Designing a nanobody against a Bradyrhizobium integrase

The target was an integrase from Bradyrhizobium, possibly just one domain of it. The site was a mostly helical surface of aromatic, aliphatic and charged side chains, with a loop near the N-terminus.

Target: MNPKSKLYQPDHWRSRAEATRKKAEGLAYGKPRDRLLNVAIEYDKLARRAQEWQTRRSEDETWSEREL

Starting nanobody (VHH): EVQLQASGGGFVQPGGSLRLSCAASGYISDIAAIGWFRQAPGKEREFVSAITSIPGGMTYYADSVKGRFTISRDNSKNTVYLQMNSLRAEDTATYYCAPGDLETILVWGGEPDYWGQGTQVTVSS

In silico complex, binder last:
Amino acid sequence: MNPKSKLYQPDHWRSRAEATRKKAEGLAYGKPRDRLLNVAIEYDKLARRAQEWQTRRSEDETWSEREL
Amino acid sequence: EVQLQASGGGFVQPGGSLRLSCAASGYISDIAAIGWFRQAPGKEREFVSAITSIPGGMTYYADSVKGRFTISRDNSKNTVYLQMNSLRAEDTATYYCAPGDLETILVWGGEPDYWGQGTQVTVSS
Repeated sequence: MNPKSKLYQPDHWRSRAEATRKKAEGLAYGKPRDRLLNVAIEYDKLARRAQEWQTRRSEDETWSEREL
Repeated sequence: EVQLQASGGGFVQPGGSLRLSCAASGYISDIAAIGWFRQAPGKEREFVSAITSIPGGMTYYADSVKGRFTISRDNSKNTVYLQMNSLRAEDTATYYCAPGDLETILVWGGEPDYWGQGTQVTVSS
């Protein structure tokens, strides 16, 4: 596992969320637009998880455990 | 590009279980997500389940399989699994796995340029 992979970087996911919102704003109201907006929310959640992962790894010098 | 190979299909009676595997030939940690899709004869391919690459592994399910199917990931084996329990005749289809981002998987039905052969699941009484 590479802790410096962009998949563990919160800003990677925040950028994806913003790009996805822009695509949704270009679509007419309807199901495809709503689905894109929901995916942007999921990208925001991934950004939060990546941030939590980075924080926990920084603090993990006293805990090296498997819970998550 | 990462190549994915689906396997583990078979014949099973209603109520039975199967576990499908999606093995990767490259780094799946660099793929945003892996999705499972299925296609029955005469029907369009439909989303079944997806899992993300980042820790904690966010998972997604079509309403028709929620509670019966479980997606999981083993990074040490570069493999994603789909555990299918309480199978029904309506689950009969060819199952495919494909890489992608969440937008492509959840909104656009996967990438049209890459699907592989898939693995057949047949649920018959």

Numbering runs sequentially along each chain, without an antibody scheme. All structures and binding effects here are computed estimates that only experiments could confirm. Each design was built on the best so far, called the parent sequence, and every swap was in the binder.

1. With I54W, P55V and W108I, predicted binding ended up worse. In CDR2, I54 had rested against the target's W13 and L46, and P55 against its Y8 and W53, while W108 in CDR3 met the target's L36. No reliable pose emerged to show which swap hurt.

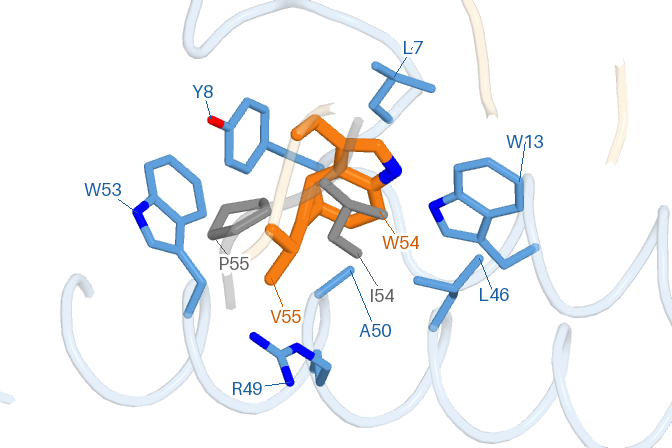
I54W and P55V near the target's Y8, W13, L46 and W53, with old side chains gray, new ones orange and target residues blue. Only one of the repeated predictions is pictured each time, with dashes for its possible hydrogen bonds; some don't hold up in repeat predictions, and the text doesn't count them.

2. P55W and L102F weakened predicted binding sharply. L102, in CDR3, had leaned on the target's Y43. Larger rings there or at 55 may have crowded the interface, but the complex could not be modelled confidently.

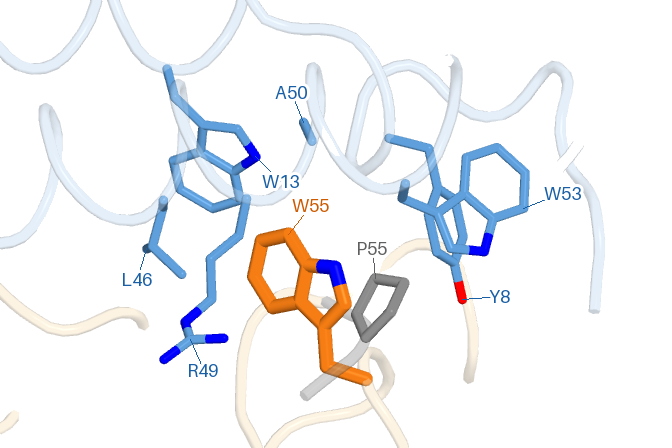
P55W near the target's Y8 and W53.

3. The predicted effect of D101F and E103R was strongly detrimental. These CDR3 acids had formed salt bridges with the target's R16 and K23, respectively. No dependable pose resulted, though arginine facing that basic patch plausibly caused repulsion.

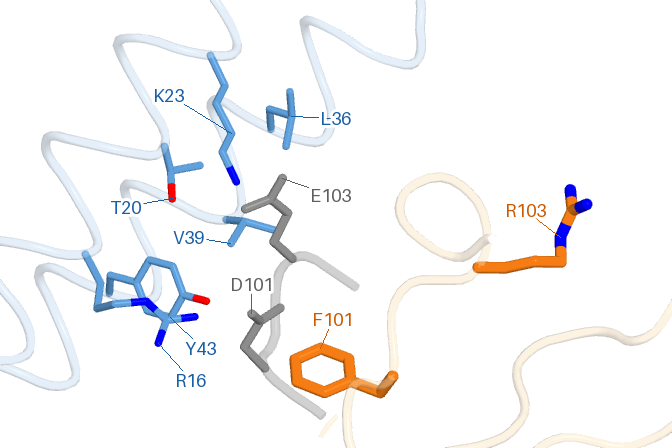
E103R and D101F overlaid on the parent's pose, near the target's R16, K23 and Y43.

4. As for M58V and L106E, predicted binding was far worse. M58 in CDR2 had lain along the target's K45, L46 and R49, and L106 in CDR3 against its V39. Valine has less reach and glutamate suits greasy patches poorly, but without a trustworthy pose these remained guesses.

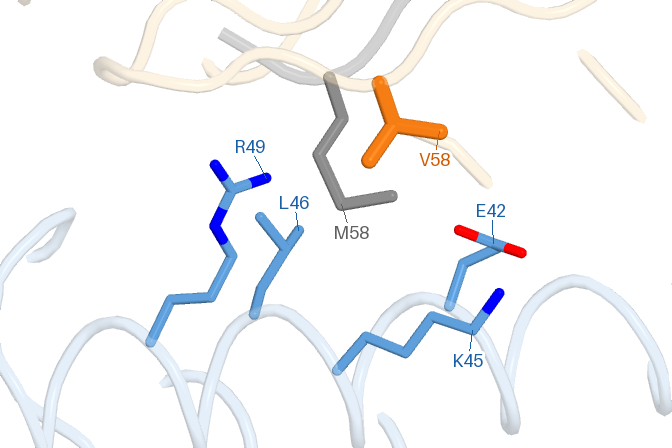
M58V near the target's K45, L46 and R49.

5. S53G and D101W improved predicted binding and became part of the parent sequence. Position 53 in CDR2 only brushed the target before and after. At 101, the salt bridge gave way to packing against the target's W13, R16 and Y43, where a broad ring probably buried more surface. The binder's E103 also began packing against Y43.

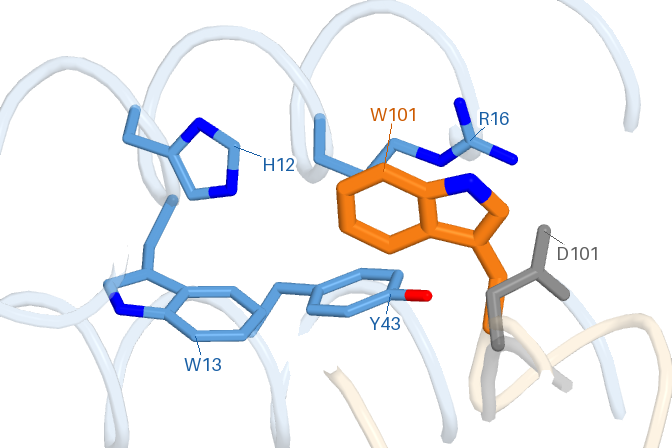
D101W among the target's H12, W13, R16 and Y43.

6. The predicted effect of G56A and E103V was detrimental. The binder shifted pose, and the backbone at 56 in CDR2 hydrogen-bonded to the target's R16 instead of R49. E103 had paired with the target's R16 and K23 and hydrogen-bonded to Y43. Valine can do neither with its side chain, and sat against the target's L7.

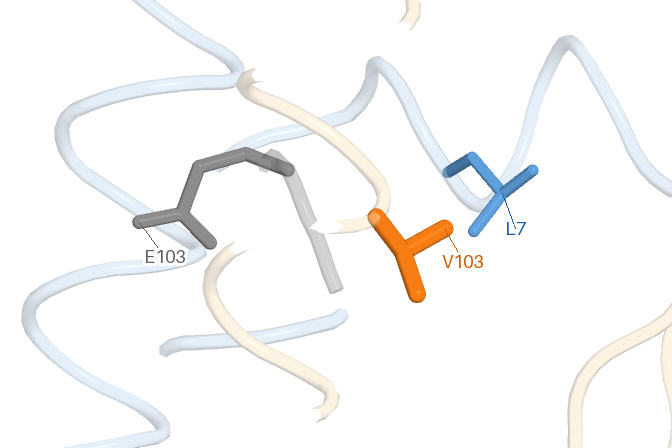
E103V near the target's L7, with the old binder overlaid on the new pose.

7. With S29A, I54V and L102Y, predicted binding ended up far worse. S29 in CDR1 had only skimmed the target's N-terminus, whereas I54 had packed against its Y8 and A50, and L102 against Y43. No convincing pose was found, leaving the cause open.

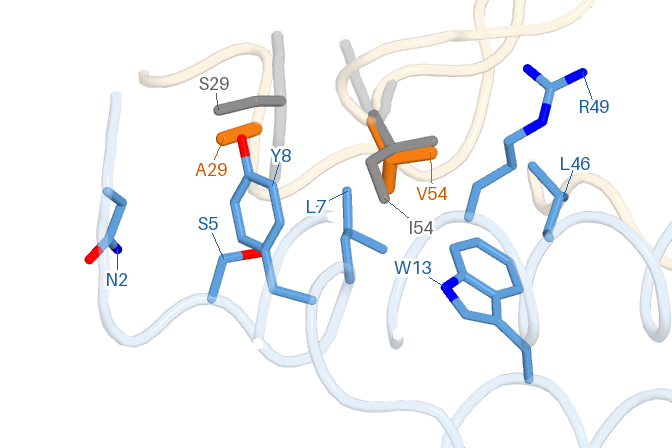
I54V and S29A overlaid on the parent's pose, near the target's S5, L7 and Y8.

8. I54T and W101D weakened predicted binding. The smaller, more polar T54 met the target's W13 and L46 instead of Y8 and A50. D101 recovered its salt bridge to the target's R16 but gave up the ring's packing, probably a poor trade.

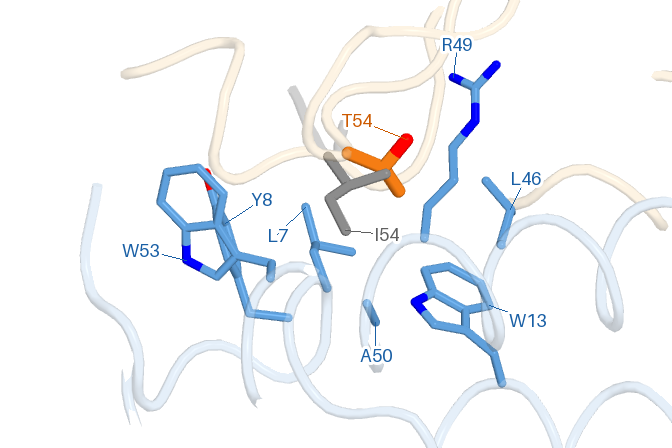
I54T near the target's Y8, W13, L46 and A50.

9. The predicted effect of S29G and G53M was favorable, and both joined the parent sequence. G29 made a backbone hydrogen bond to the target's S5, and neighboring D30 gained packing and a hydrogen bond with the target's K6. M53, like the glycine it replaced, only grazed the target's L7. Glycine's flexibility may have helped CDR1 settle, though neither swap was tested alone.

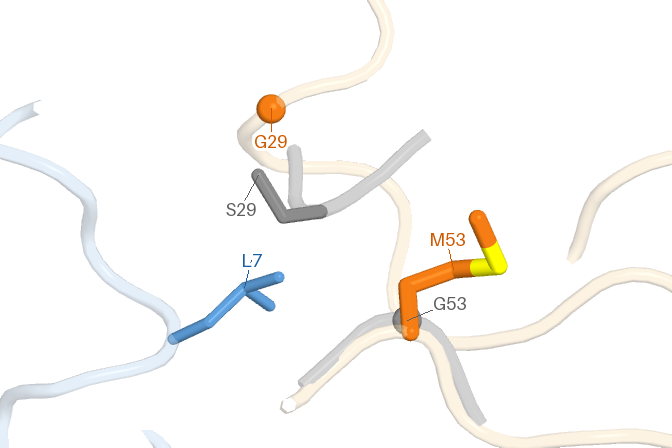
S29G and G53M near the target's L7, with the old binder overlaid on the new pose.

10. As for M58Q and W108N, predicted binding was worse. Polar Q58 lost methionine's packing against the target's K45 and L46, and N108 no longer reached its L36. The binder's I54 and P55 also lost contacts with the target's W53, suggesting that CDR2 had loosened.

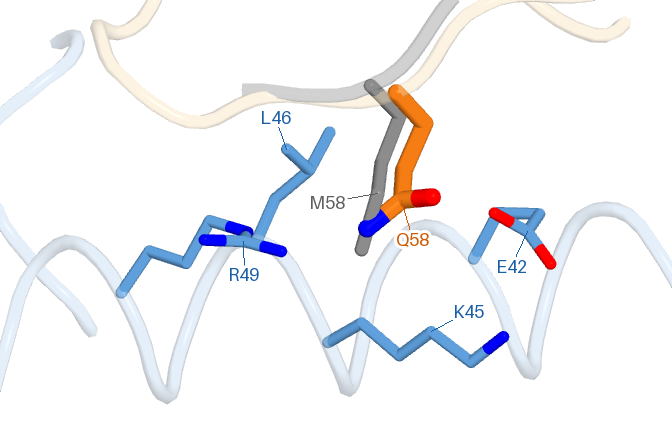
M58Q near the target's E42, K45, L46 and R49.

11. P55I and M58Q left predicted binding about the same, and the parent sequence stayed. Q58 again made only glancing contact. I55 kept the contacts with the target's W53 and added a backbone hydrogen bond to its Y8, perhaps because isoleucine has the backbone NH that proline lacks. A gain and a loss may have cancelled.

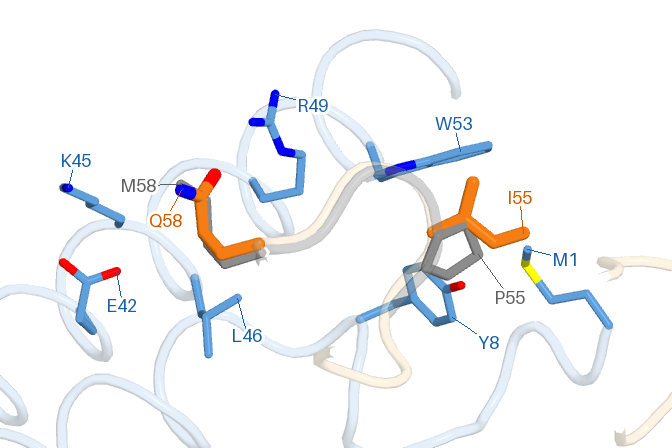
P55I and M58Q near the target's Y8, K45, L46 and W53.

12. The predicted effect of I31L and G57A was detrimental. Position 31 in CDR1 still just brushed the target's L7, and 57 in CDR2 its R49. The harm may have been indirect, since the binder's I54 moved off the target's A50 and W53 and onto L46.

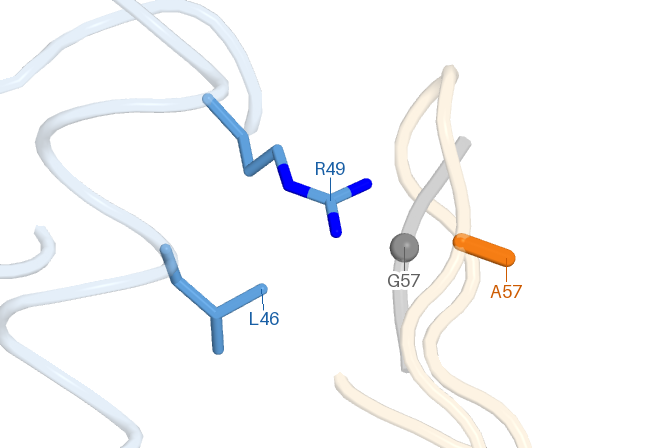
G57A near the target's L46 and R49.

13. With I31V, M58Q and W108N, predicted binding ended up worse. Position 31 remained peripheral, Q58 gave up packing against the target's K45 and L46, and both N108 and E103 came away from its L36. Less nonpolar contact was a plausible cause.

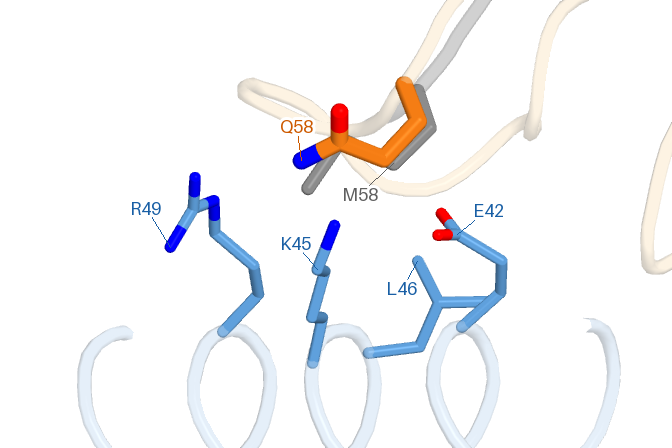
M58Q beside the target's E42, K45 and L46.

14. D30N, G56S and L102G weakened predicted binding greatly. All three positions had hydrogen-bonded to the target: D30 to S5 and K6, G56 to R49, and L102 to Y43. Glycine also removed the side chain that had rested on Y43, but no credible pose remained to apportion the loss.

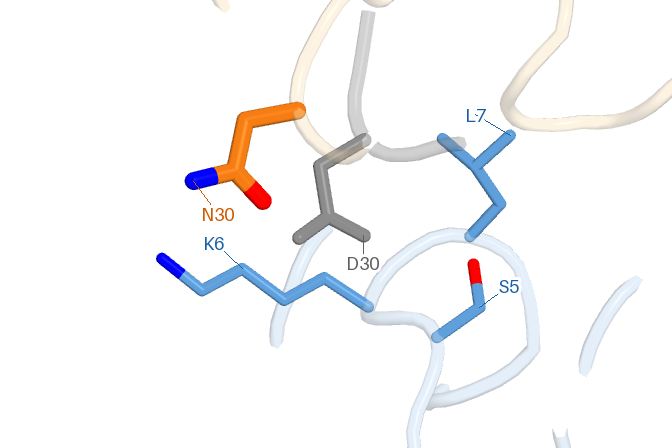
D30N overlaid on the parent's pose, near the target's S5, K6 and L7.

15. The predicted effect of M53Y and L102I was strongly detrimental. Y53 remained at the fringe, while I102 kept its contacts with the target's Y43 and added V39. Elsewhere, D30 let go of the target's K6 and I54 of its W53. The contacts at the swapped positions did not explain so large a drop.

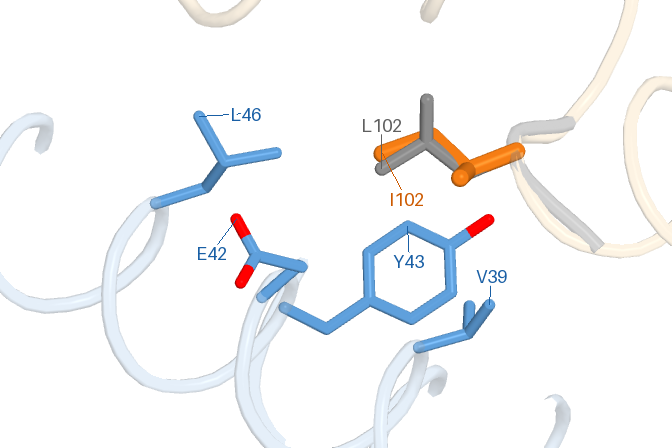
L102I near the target's V39 and Y43.

16. As for I31V and W101D, predicted binding was far worse. V31 changed little locally, but D101 replaced packing against the target's H12, W13, R16 and Y43 with a salt bridge to R16. CDR1 also lost contacts with the target's K6 and W13, hinting that the ring had supported the neighboring loop.

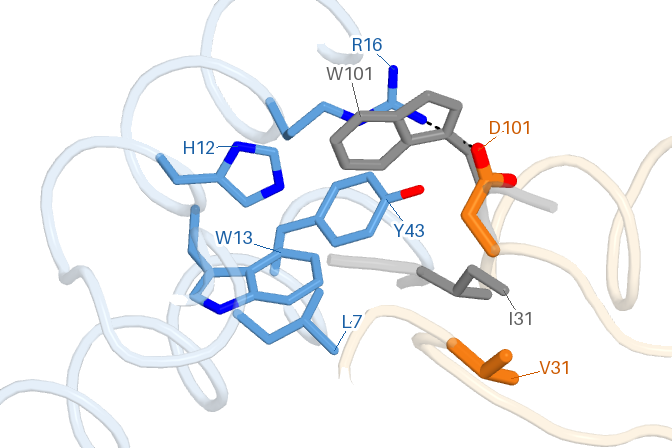
W101D and I31V near the target's L7, H12, W13, R16 and Y43.

17. P55I, W108N and P112I improved predicted binding, and all three entered the parent sequence. I55 again made backbone hydrogen bonds to the target's Y8 and W53. N108 only skimmed the target's L36, and position 112 in CDR3 had no lasting contact either way. I55 offered the most visible explanation, though its share was not isolated.

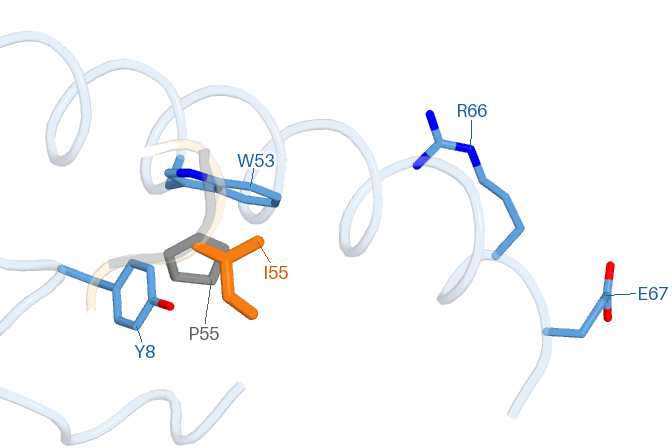
P55I near the target's Y8 and W53.

18. The predicted effect of M58I and W101D was strongly detrimental. M58 had stretched across the target's E42, K45 and L46, which branched isoleucine might struggle to do, and the ring at 101 was gone too. The pose was too uncertain to separate these effects.

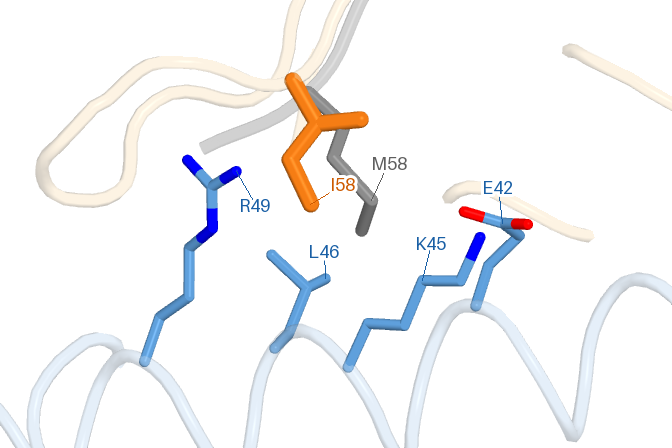
M58I near the target's E42, K45 and L46.

19. With I55P and W101D, predicted binding ended up far worse. P55 packed against the target's Y8 and W53 but lost the backbone hydrogen bonds to them. D101 again paired with the target's R16, and E103 with its K23, but these salt bridges apparently could not make up for the lost contacts.

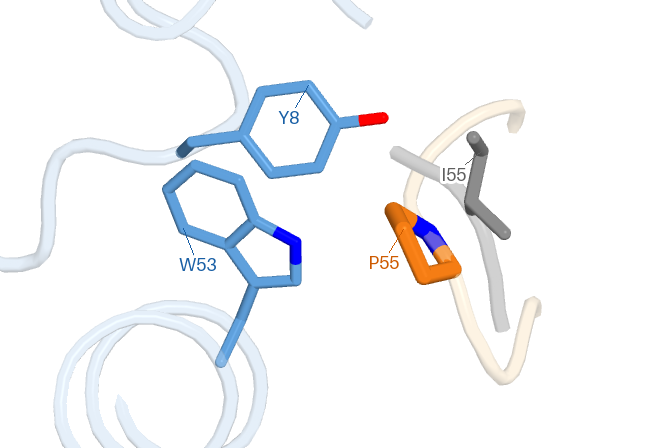
I55P near the target's Y8 and W53.

The best overall was design 17, carrying S29G, S53M, P55I, D101W, W108N and P112I. It was predicted to bind far better than the start, with moderate confidence in the modelled interface.

Final sequence: EVQLQASGGGFVQPGGSLRLSCAASGYIGDIAAIGWFRQAPGKEREFVSAITMIIGGMTYYADSVKGRFTISRDNSKNTVYLQMNSLRAEDTATYYCAPGWLETILVNGGEIDYWGQGTQVTVSS

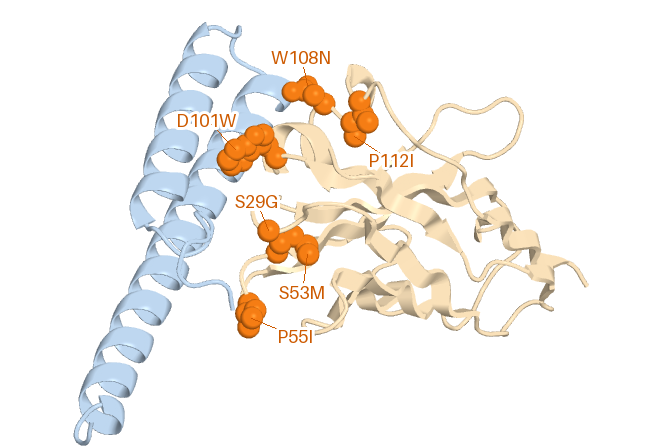
The final complex, with the target pale blue, the binder pale orange and changed side chains as orange spheres.

For this target, the predictions favored tryptophan at binder position 101, against the target's H12, W13, R16 and Y43. Every return to aspartate fared worse, though always alongside another swap. Nearby, they favored leucine at 102 against the target's Y43, glutamate at 103 facing its R16, and nonpolar L106 and V107 over its V39 and L36. The large ring at 108 appeared dispensable.

In CDR2, the predictions favored isoleucines at 54 and 55 around the target's Y8 and W53, glycines at 56 and 57, and a long, flexible methionine at 58 across the target's E42, K45 and L46. The binder's framework Y60 also held E42, while G29 and D30 supplied hydrogen bonds to the target's S5 and K6. With the caveat that swaps always came in groups, the predictions argued against replacing 54 or 102, removing the acid at 103, putting a branched or polar residue at 58, and trading broad packing at 101 for a salt bridge.